# Design review: a minibinder against the N-terminal domain of RimO

The target was the MTTase N-terminal domain of RimO, the ribosomal protein uS12 methylthiotransferase, from Leptospira biflexa serovar Patoc.

Target sequence: KSFFITTLGCPKNTVDSMAMHQSLLKEGLLPAAGPEASDFHLVNTCTFIQDATKETIQTILDSIDIKKQNKQKLVVVGCFAERAGKEISDDLPEVDLHFGTGKYDKAGEILRKNFP

The site was mostly helical. It combined the target's hydrophobic I57, L61, F80 and L92 with its acidic D62, D65, E87, D91 and E94, basic K54, K68 and R83, and polar Q50, T53 and Q58.

Starting 93-residue minibinder: NERVEEYLEYFEEYDEEYIEFYERYSGESFEDFLEELVDAYEERGYSGDPLFVFFVVKSEGLSKREVFDYMYEFMESGEEPISFIIKFLRRRR

Modelled complex:
């Protein structure tokens, strides 16, 4: 099983994506060459400013389009998932899983539990 | 109120064409539009900047008429700002 992490925004999100990357490797997942080639596409979101929120939503919508043309799971994590989890569930049902901040180093365990 | 005054100053300096359009075609003051928008947020308990939806809709290259039409749709809908924006952006794809 392979993964790809799309990282939005800020230097903090880059560090958080590194923690997710290591957690996924620890669970035996392999990095893919791009989102289209992955079994799991994780989008690490940023909503620190309002312009970032629009970019985040558009990235999720783009990722939904990629998911529809490929056999993959879409996972949305980070600040947007923390703040807007209800809206993701209600208005973006194509997102297979979302979790907020603070769980990046457990991403592999979370995926294993939800997609055995 | 203080927030409405700050918004009006912003539009007078950076987006005066929206004030002119609104007042010409609606016959009402642009300040009244801003008051209605802020009041909708406060009555519904929304957090964040009441102009957030406006700036997202404006950023999509719509006509001024279309921007205000979407803003009234938002204010009448009672939807959370993020939910409205998600649906708006999905429709534009």
């Amino acid at each position: 099983k392979s993964f790809f992490i799309t990282t939005l925004g800020c230097p903090k999100n880059t560090v958080d994506s590194m923690a997710m990357h290591q957690s996924l490797l620890k669970e035996g997942l392999l990095p893919a060459a791009g989102p289209e080639a992955s079994d799991f596409h994780l989008v690490n979101t940023c909503t620190f400013i309002q312009d970032a929120t629009k970019e985040t939503i558009q990235t999720i919508l783009d990722s939904i389009d990629i998911k529809k043309q490929n056999k993959q799971k879409l996972v949305v994590v980070g600040c947007f998932a923390e703040r807007a989890g209800k809206e993701i569930s209600d208005d973006l049902p194509e997102v297979d899983l979302h979790f907020g901040t603070g769980k990046y180093d457990k991403a592999g365990e979370i995926l294993r539990k939800n997609f055995p | 109120n203080e927030r409405v005054e700050e918004y009006l100053e912003y539009f007078e300096e950076y987006d005066e064409e929206y004030i002119e359009f609104y007042e010409r075609y609606s016959g009402e003051s642009f300040e009244d539009f801003l008051e209605e928008l802020v009041d909708a947020y406060e009555e519904r308990g929304y957090s964040g900047d009441p102009l957030f939806v406006f700036f997202v809709v404006k950023s999509e290259g719509l006509s001024k008429r279309e921007v205000f039409d979407y803003m009234y749709e938002f204010m009448e809908s009672g939807e959370e700002p993020i939910s409205f924006i998600i649906k708006f952006l999905r429709r534009r794809r």

The binder engaged this surface mainly through helices 4 and 6. Each trial altered the best design so far, called the parent. All structures and binding outcomes were computational predictions, and none was tested by experiment. Below, residues belong to the binder unless assigned to the target.

## Trial 1: S59E

S59, on helix 4, hydrogen-bonded to target K54. With glutamate there, the design scored below the parent. E59 formed a salt bridge with the lysine, but L89 lost its packing against it. The added charge pairing may not have repaid the disturbed packing.

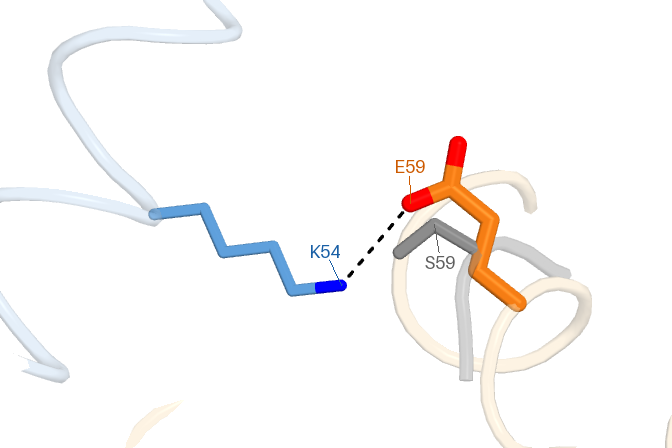
S59E beside target K54, with the old side chain gray, the new one orange and the target blue. Only one of the repeated predictions is pictured each time, with dashes for its possible hydrogen bonds; the description keeps to bonds found in a majority of the models.

## Trial 2: V56Q/S83R/I85V/R90W

V56 rested against target K54, S83 hydrogen-bonded to target D91, and I85 grazed target I57. R90 engaged the target through packing with L61, a hydrogen bond to the D91 backbone and a salt bridge with E94.

The predicted effect was strongly negative, and the binder could not be placed reliably. Losing R90's polar contacts was a plausible cause, though the substitutions were not separated.

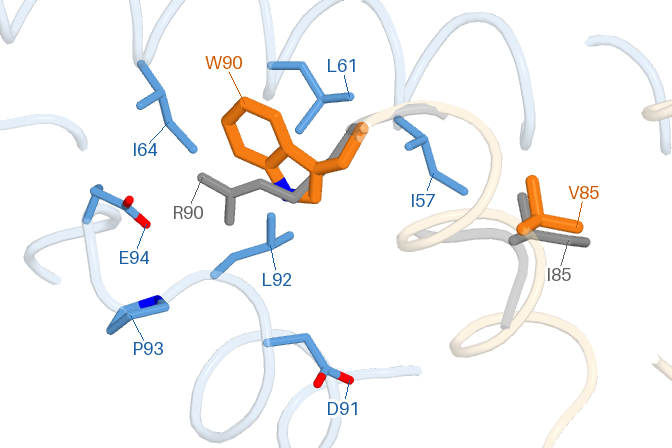
R90W and I85V with target I57, L61, D91 and E94.

## Trial 3: L37F/Y41W/Y72F/I82T

L37, Y41 and Y72 had no stable target contacts, while I82, on helix 6, lay against target F80 and E87. The variant scored below the parent. T82 retained target F80 and exchanged packing with target E87 for a hydrogen bond to target R83. Either this or altered packing within the binder could have been responsible.

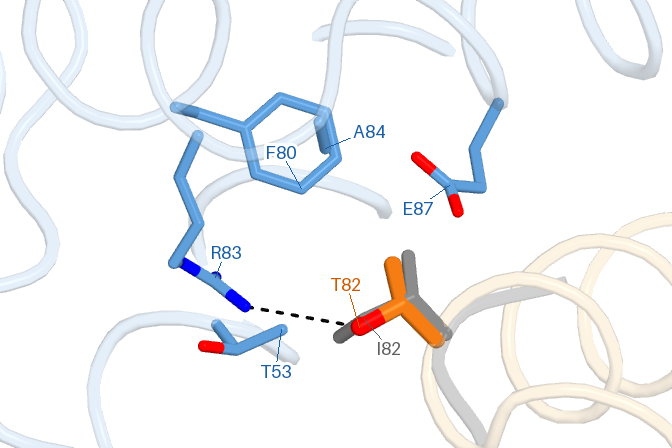
I82T among target F80, R83 and E87.

## Trial 4: R93I

The C-terminal R93 leaned on target L61 and D62 and formed salt bridges with target D62 and D65. Isoleucine had a negative predicted effect. It made no lasting contact, and K87 also lost its salt bridge with target D91. This acidic patch appeared to need arginine's reach and charge.

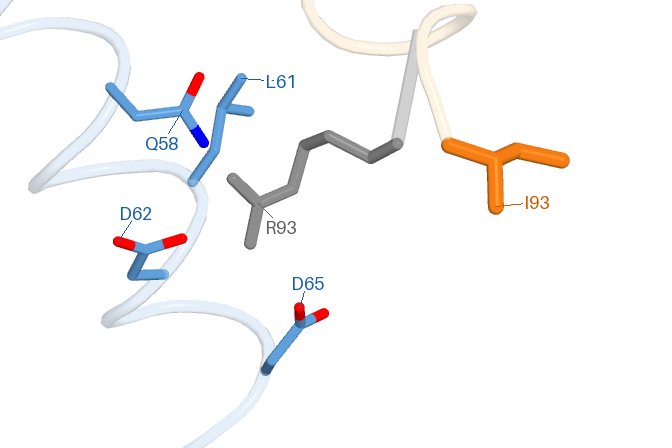
R93I with target Q58, L61, D62 and D65.

## Trial 5: I82T

I82, packed against target F80 and E87, was now replaced alone. The design scored level with the parent, which was retained. T82 kept both contacts, so a smaller, more polar residue seemed acceptable. The decline in trial 3 therefore probably involved its other substitutions.

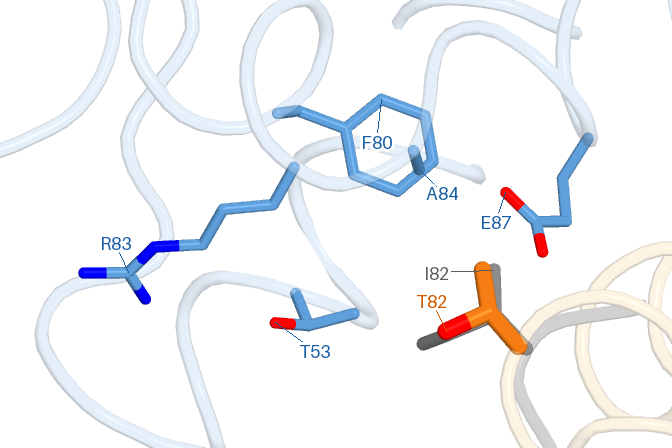
I82T alone, near target F80, A84 and E87.

## Trial 6: D49E/F52E/V56T/Y70E

Loop residue D49 brushed target Q50, F52 on helix 4 covered target Q50 and T53, and V56 met target K54. Y70 had no regular partner.

The predicted effect was neutral, and the set was dropped. E52 hydrogen-bonded to target T53 and paired with target R83, while T56 drew away from target K54. Gains and losses may have cancelled.

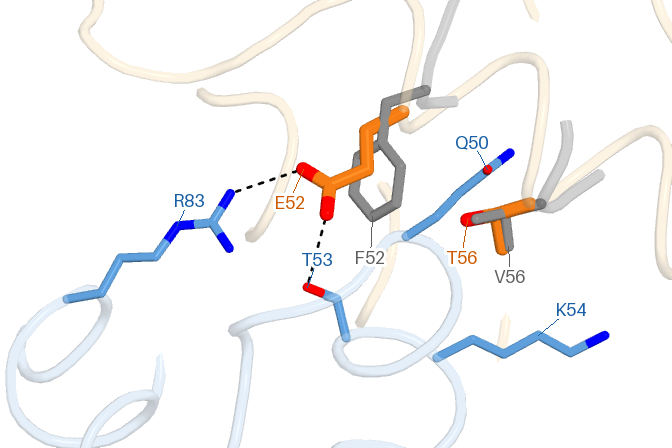
F52E and V56T with target Q50, T53, K54 and R83.

## Trial 7: A40E

A40, on helix 3, made no persistent contact with the target. The glutamate variant scored slightly above the parent and replaced it. E40 found no partner either, so the contacts did not explain this small gain.

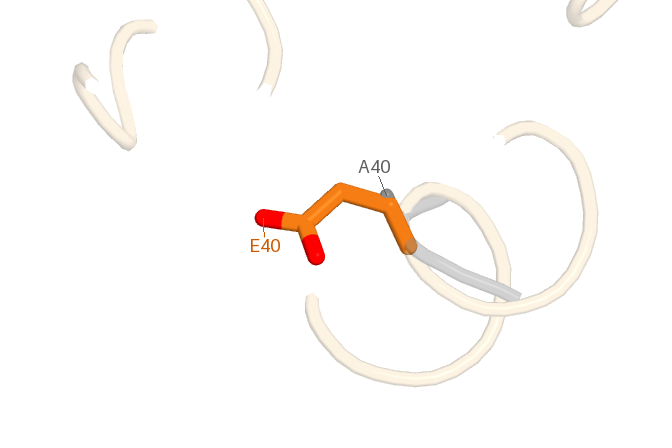
A40E, with no target residue near enough to draw.

## Trial 8: F52D

The ring of F52 lay against target Q50 and T53. Substituting aspartate had a positive predicted effect, and F52D was carried forward with A40E.

D52 only skimmed target T53, but E80 gained packing with target E87, and I82 with target A84. Removing a bulky ring from a polar patch may have let the surrounding interface settle better.

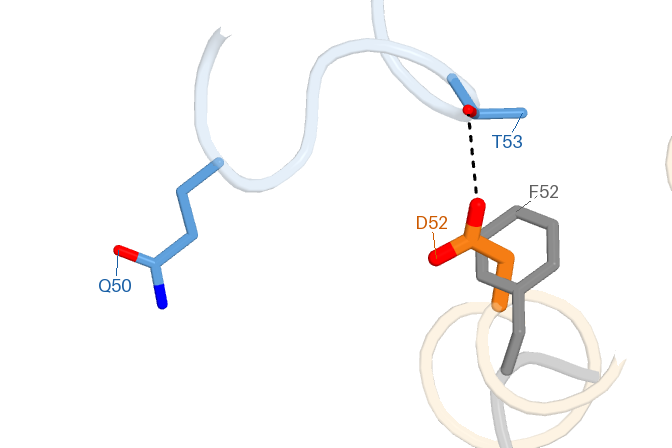
F52D beside target Q50 and T53.

## Trial 9: I82H

In this parent, I82 touched target F80, A84 and E87. Histidine scored about the same and was not adopted. It preserved those contacts, again suggesting that the position accepted varied shapes and polarities.

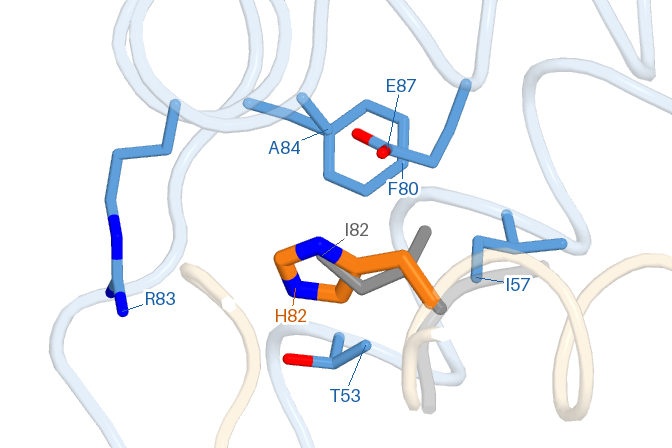
I82H among target F80, R83, A84 and E87.

## Trial 10: R24E

R24, on helix 2, had no consistent target partner. Reversing its charge was predicted to be neutral, and the parent stood. E24 also stayed clear of the target, probably too far away for its charge to matter.

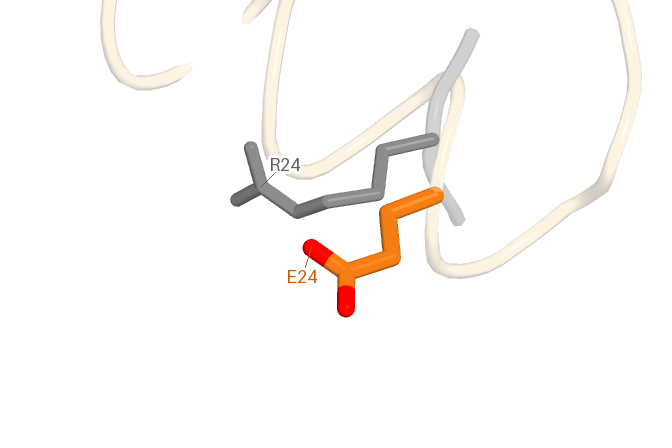
R24E, with no target residue within drawing range.

## Trial 11: R3E/S47G/D52A/E80S

R3 lay outside the interface, loop residue S47 made backbone-mediated hydrogen bonds with target R83, and D52 grazed target T53. E80, in the loop before helix 6, sat against the similarly charged target E87.

The combination scored below the parent. S80 hydrogen-bonded to target E87, but G47 lost hold of target R83. A more flexible loop or the removal of D52 might have outweighed the new bond.

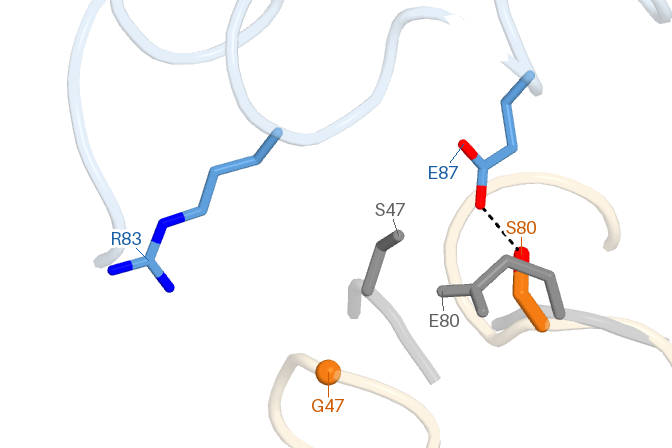
E80S and S47G with target R83 and E87.

## Trial 12: V56T

V56 packed against target K54. Threonine made no appreciable predicted difference, so valine stayed. T56 maintained the packing, probably because the two branched side chains have nearly the same shape.

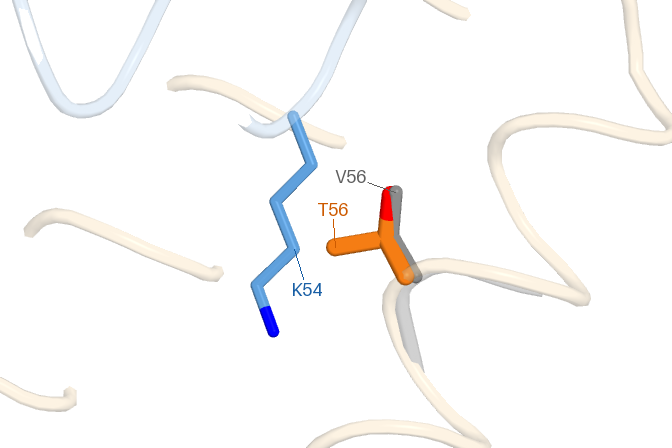
V56T next to target K54.

## Trial 13: S47Y

S47 was hydrogen-bonded to target R83. The tyrosine variant scored on a par with the parent and was not kept. Y47 preserved those bonds, spread over target R83, A84 and E87, and hydrogen-bonded to the last. Losses elsewhere, including K87's salt bridge with target D91, may have offset the added contacts.

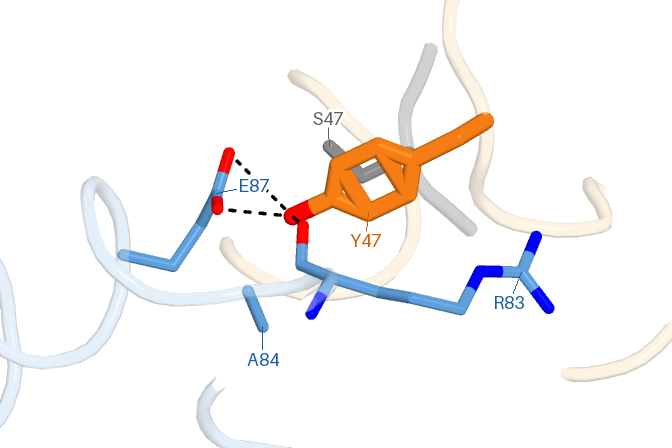
S47Y with target R83, A84 and E87.

## Trial 14: G48Q/D52Q/S83Y/R93W

G48 and D52 lightly touched target R83 and T53, respectively. S83 hydrogen-bonded to target D91, and R93 paired with target D62 and D65.

This design scored far below the parent and yielded no trustworthy bound arrangement. Replacing partners of the target's acids with bulky aromatics was a likely contributor, although losing the loop glycine could also have mattered.

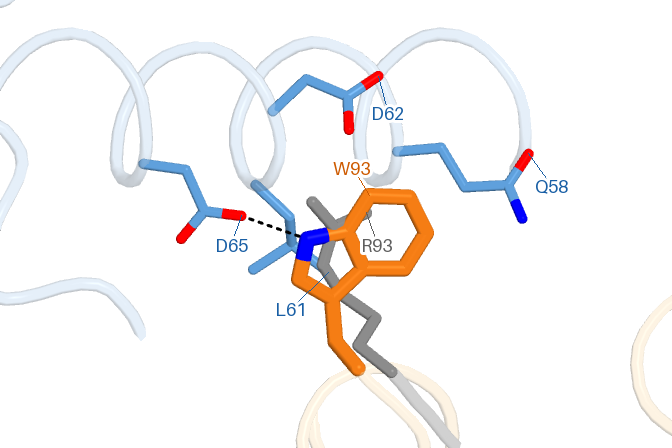
R93W with target Q58, L61, D62 and D65.

## Trial 15: S47Y/V56Y/E60Y/K87G

S47 bonded to target R83, V56 packed against target K54, and E60 and K87 formed salt bridges with target K54 and D91, respectively.

The predicted effect was sharply negative, leaving the binder's position uncertain. Since S47Y alone had been neutral, suspicion fell on crowding around target K54, the removed salt bridges, or glycine destabilizing helix 6.

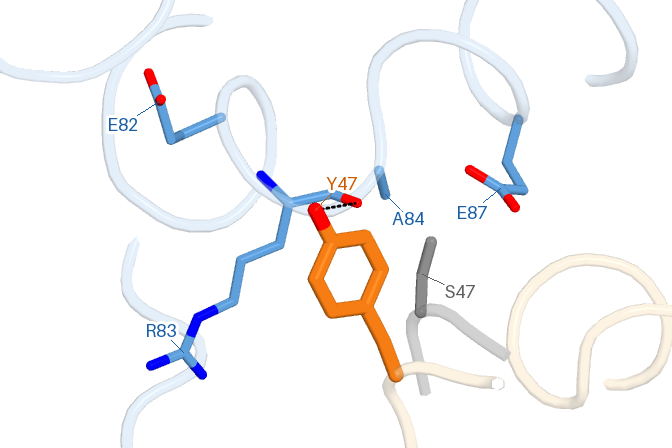
S47Y near target E82, R83, A84 and E87.

## Trial 16: I86K

I86, in the middle of helix 6, nestled against target I57, D91 and L92. With lysine, the design scored far below the parent, and no dependable complex emerged. Despite the nearby acids, burying a charge against target I57 and L92 was probably too costly.

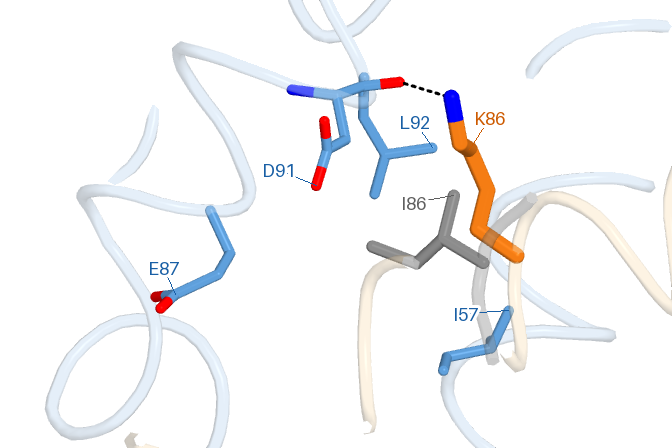
I86K among target I57, E87, D91 and L92.

## Trial 17: S47E/E80H/I85T/R90K

S47 bonded to target R83, E80 abutted target E87, and I85 now packed against target I57. R90 reached target L61, D91 and E94.

The predicted effect was negative. E47 formed a salt bridge with target R83 in place of the earlier hydrogen bonds, while H80 and T85 kept their packing. K90 retained target L61 and D91 but lost the salt bridge with target E94. Lysine's shorter reach was one possible cause among these changes.

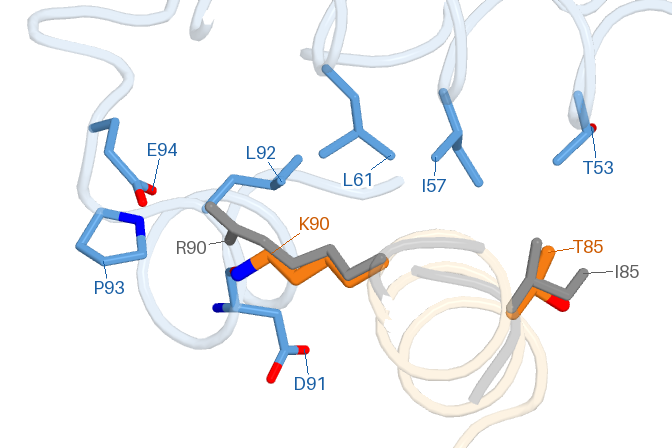
R90K and I85T with target I57, L61, D91 and E94.

## Trial 18: E2R/E40A/F55R/E80S

E2, E40 and F55 lacked stable target contacts, while E80 held its negative charge beside target E87. The variant scored above the parent and succeeded it, returning position 40 to alanine.

S80 hydrogen-bonded to target E87, and R55 just reached target Q50. Relief of charge repulsion was a likely explanation, perhaps helped by a less negative binder overall. However, E80S was never tried alone and had also been part of the unfavorable set in trial 11.

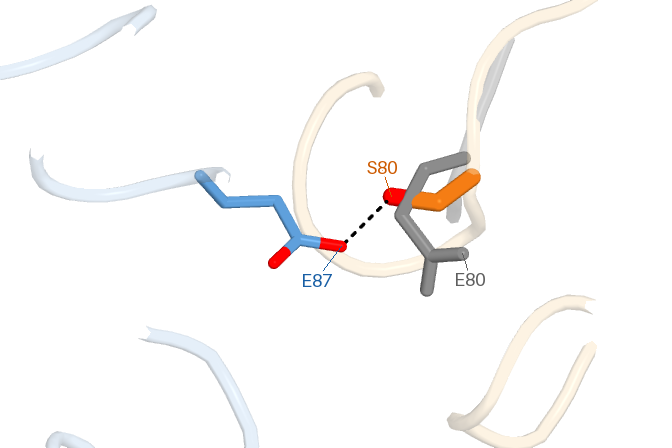
E80S beside target E87.

## Trial 19: S59E

S59 still hydrogen-bonded to target K54 in the new parent. Glutamate had a negative predicted effect, as in trial 1. It again paired with the lysine while L89 lost its packing there, and this time it also approached the acidic target D51. The repetition suggested that a small side chain better preserved the arrangement around target K54.

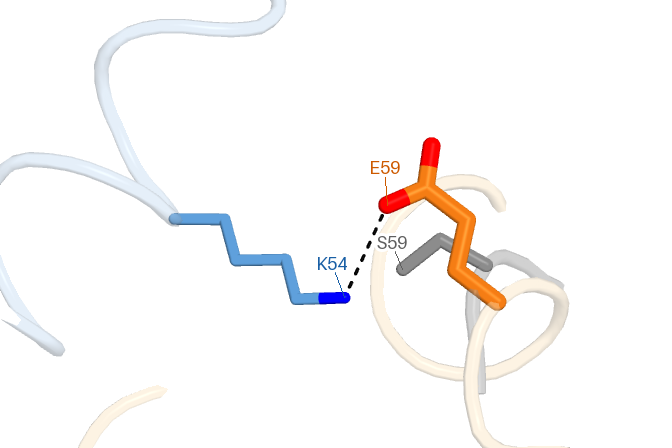
S59E with target K54.

## The best design and what the target favored

The best design came from trial 18 and differed from the start by E2R/F52D/F55R/E80S. It scored far above the starting binder, and its interface was predicted with confidence.

Final sequence: NRRVEEYLEYFEEYDEEYIEFYERYSGESFEDFLEELVDAYEERGYSGDPLDVFRVVKSEGLSKREVFDYMYEFMESGESPISFIIKFLRRRR

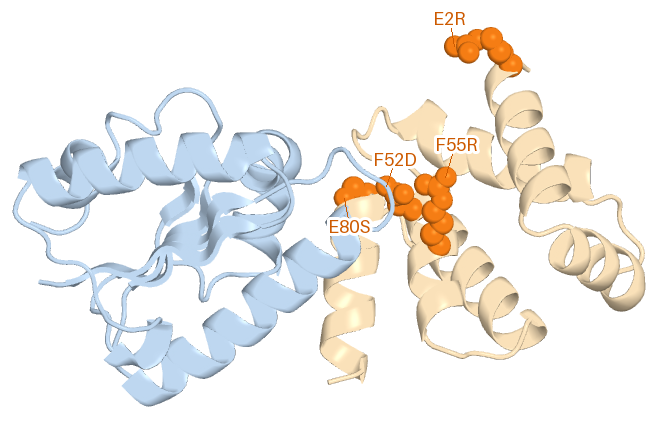
The final complex, with the target pale blue, the binder pale orange and side chains differing from the start as orange spheres.

The predictions favored a hydrophobic center on helix 6, where I85, I86 and L89 all met target I57 and I86 also reached target L92. Around it, they favored polar partners for the target's acids: S83 and K87 for target D91, R90 for target E94, and R93 for target D62 and D65. Single substitutions supported a nonpolar residue at 86 and arginine at 93, whereas the case for the others rested on contacts or combined changes.

On helix 4, the preferred arrangement held target K54 with valine or threonine at 56, serine at 59 and glutamate at 60. Aspartate was favored over phenylalanine at 52. A small hydrogen-bond donor at 80 appeared to suit target E87, though this was less certain, and position 82 accepted isoleucine, threonine or histidine.

The predictions argued against lysine at 86, glutamate at 59 and isoleucine at 93, and against combinations that put large aromatics at 56, 60, 83, 90 or 93. They favored keeping the hydrophobic center and its flanking salt bridges intact while reducing bulk and like-charge contact at the edges.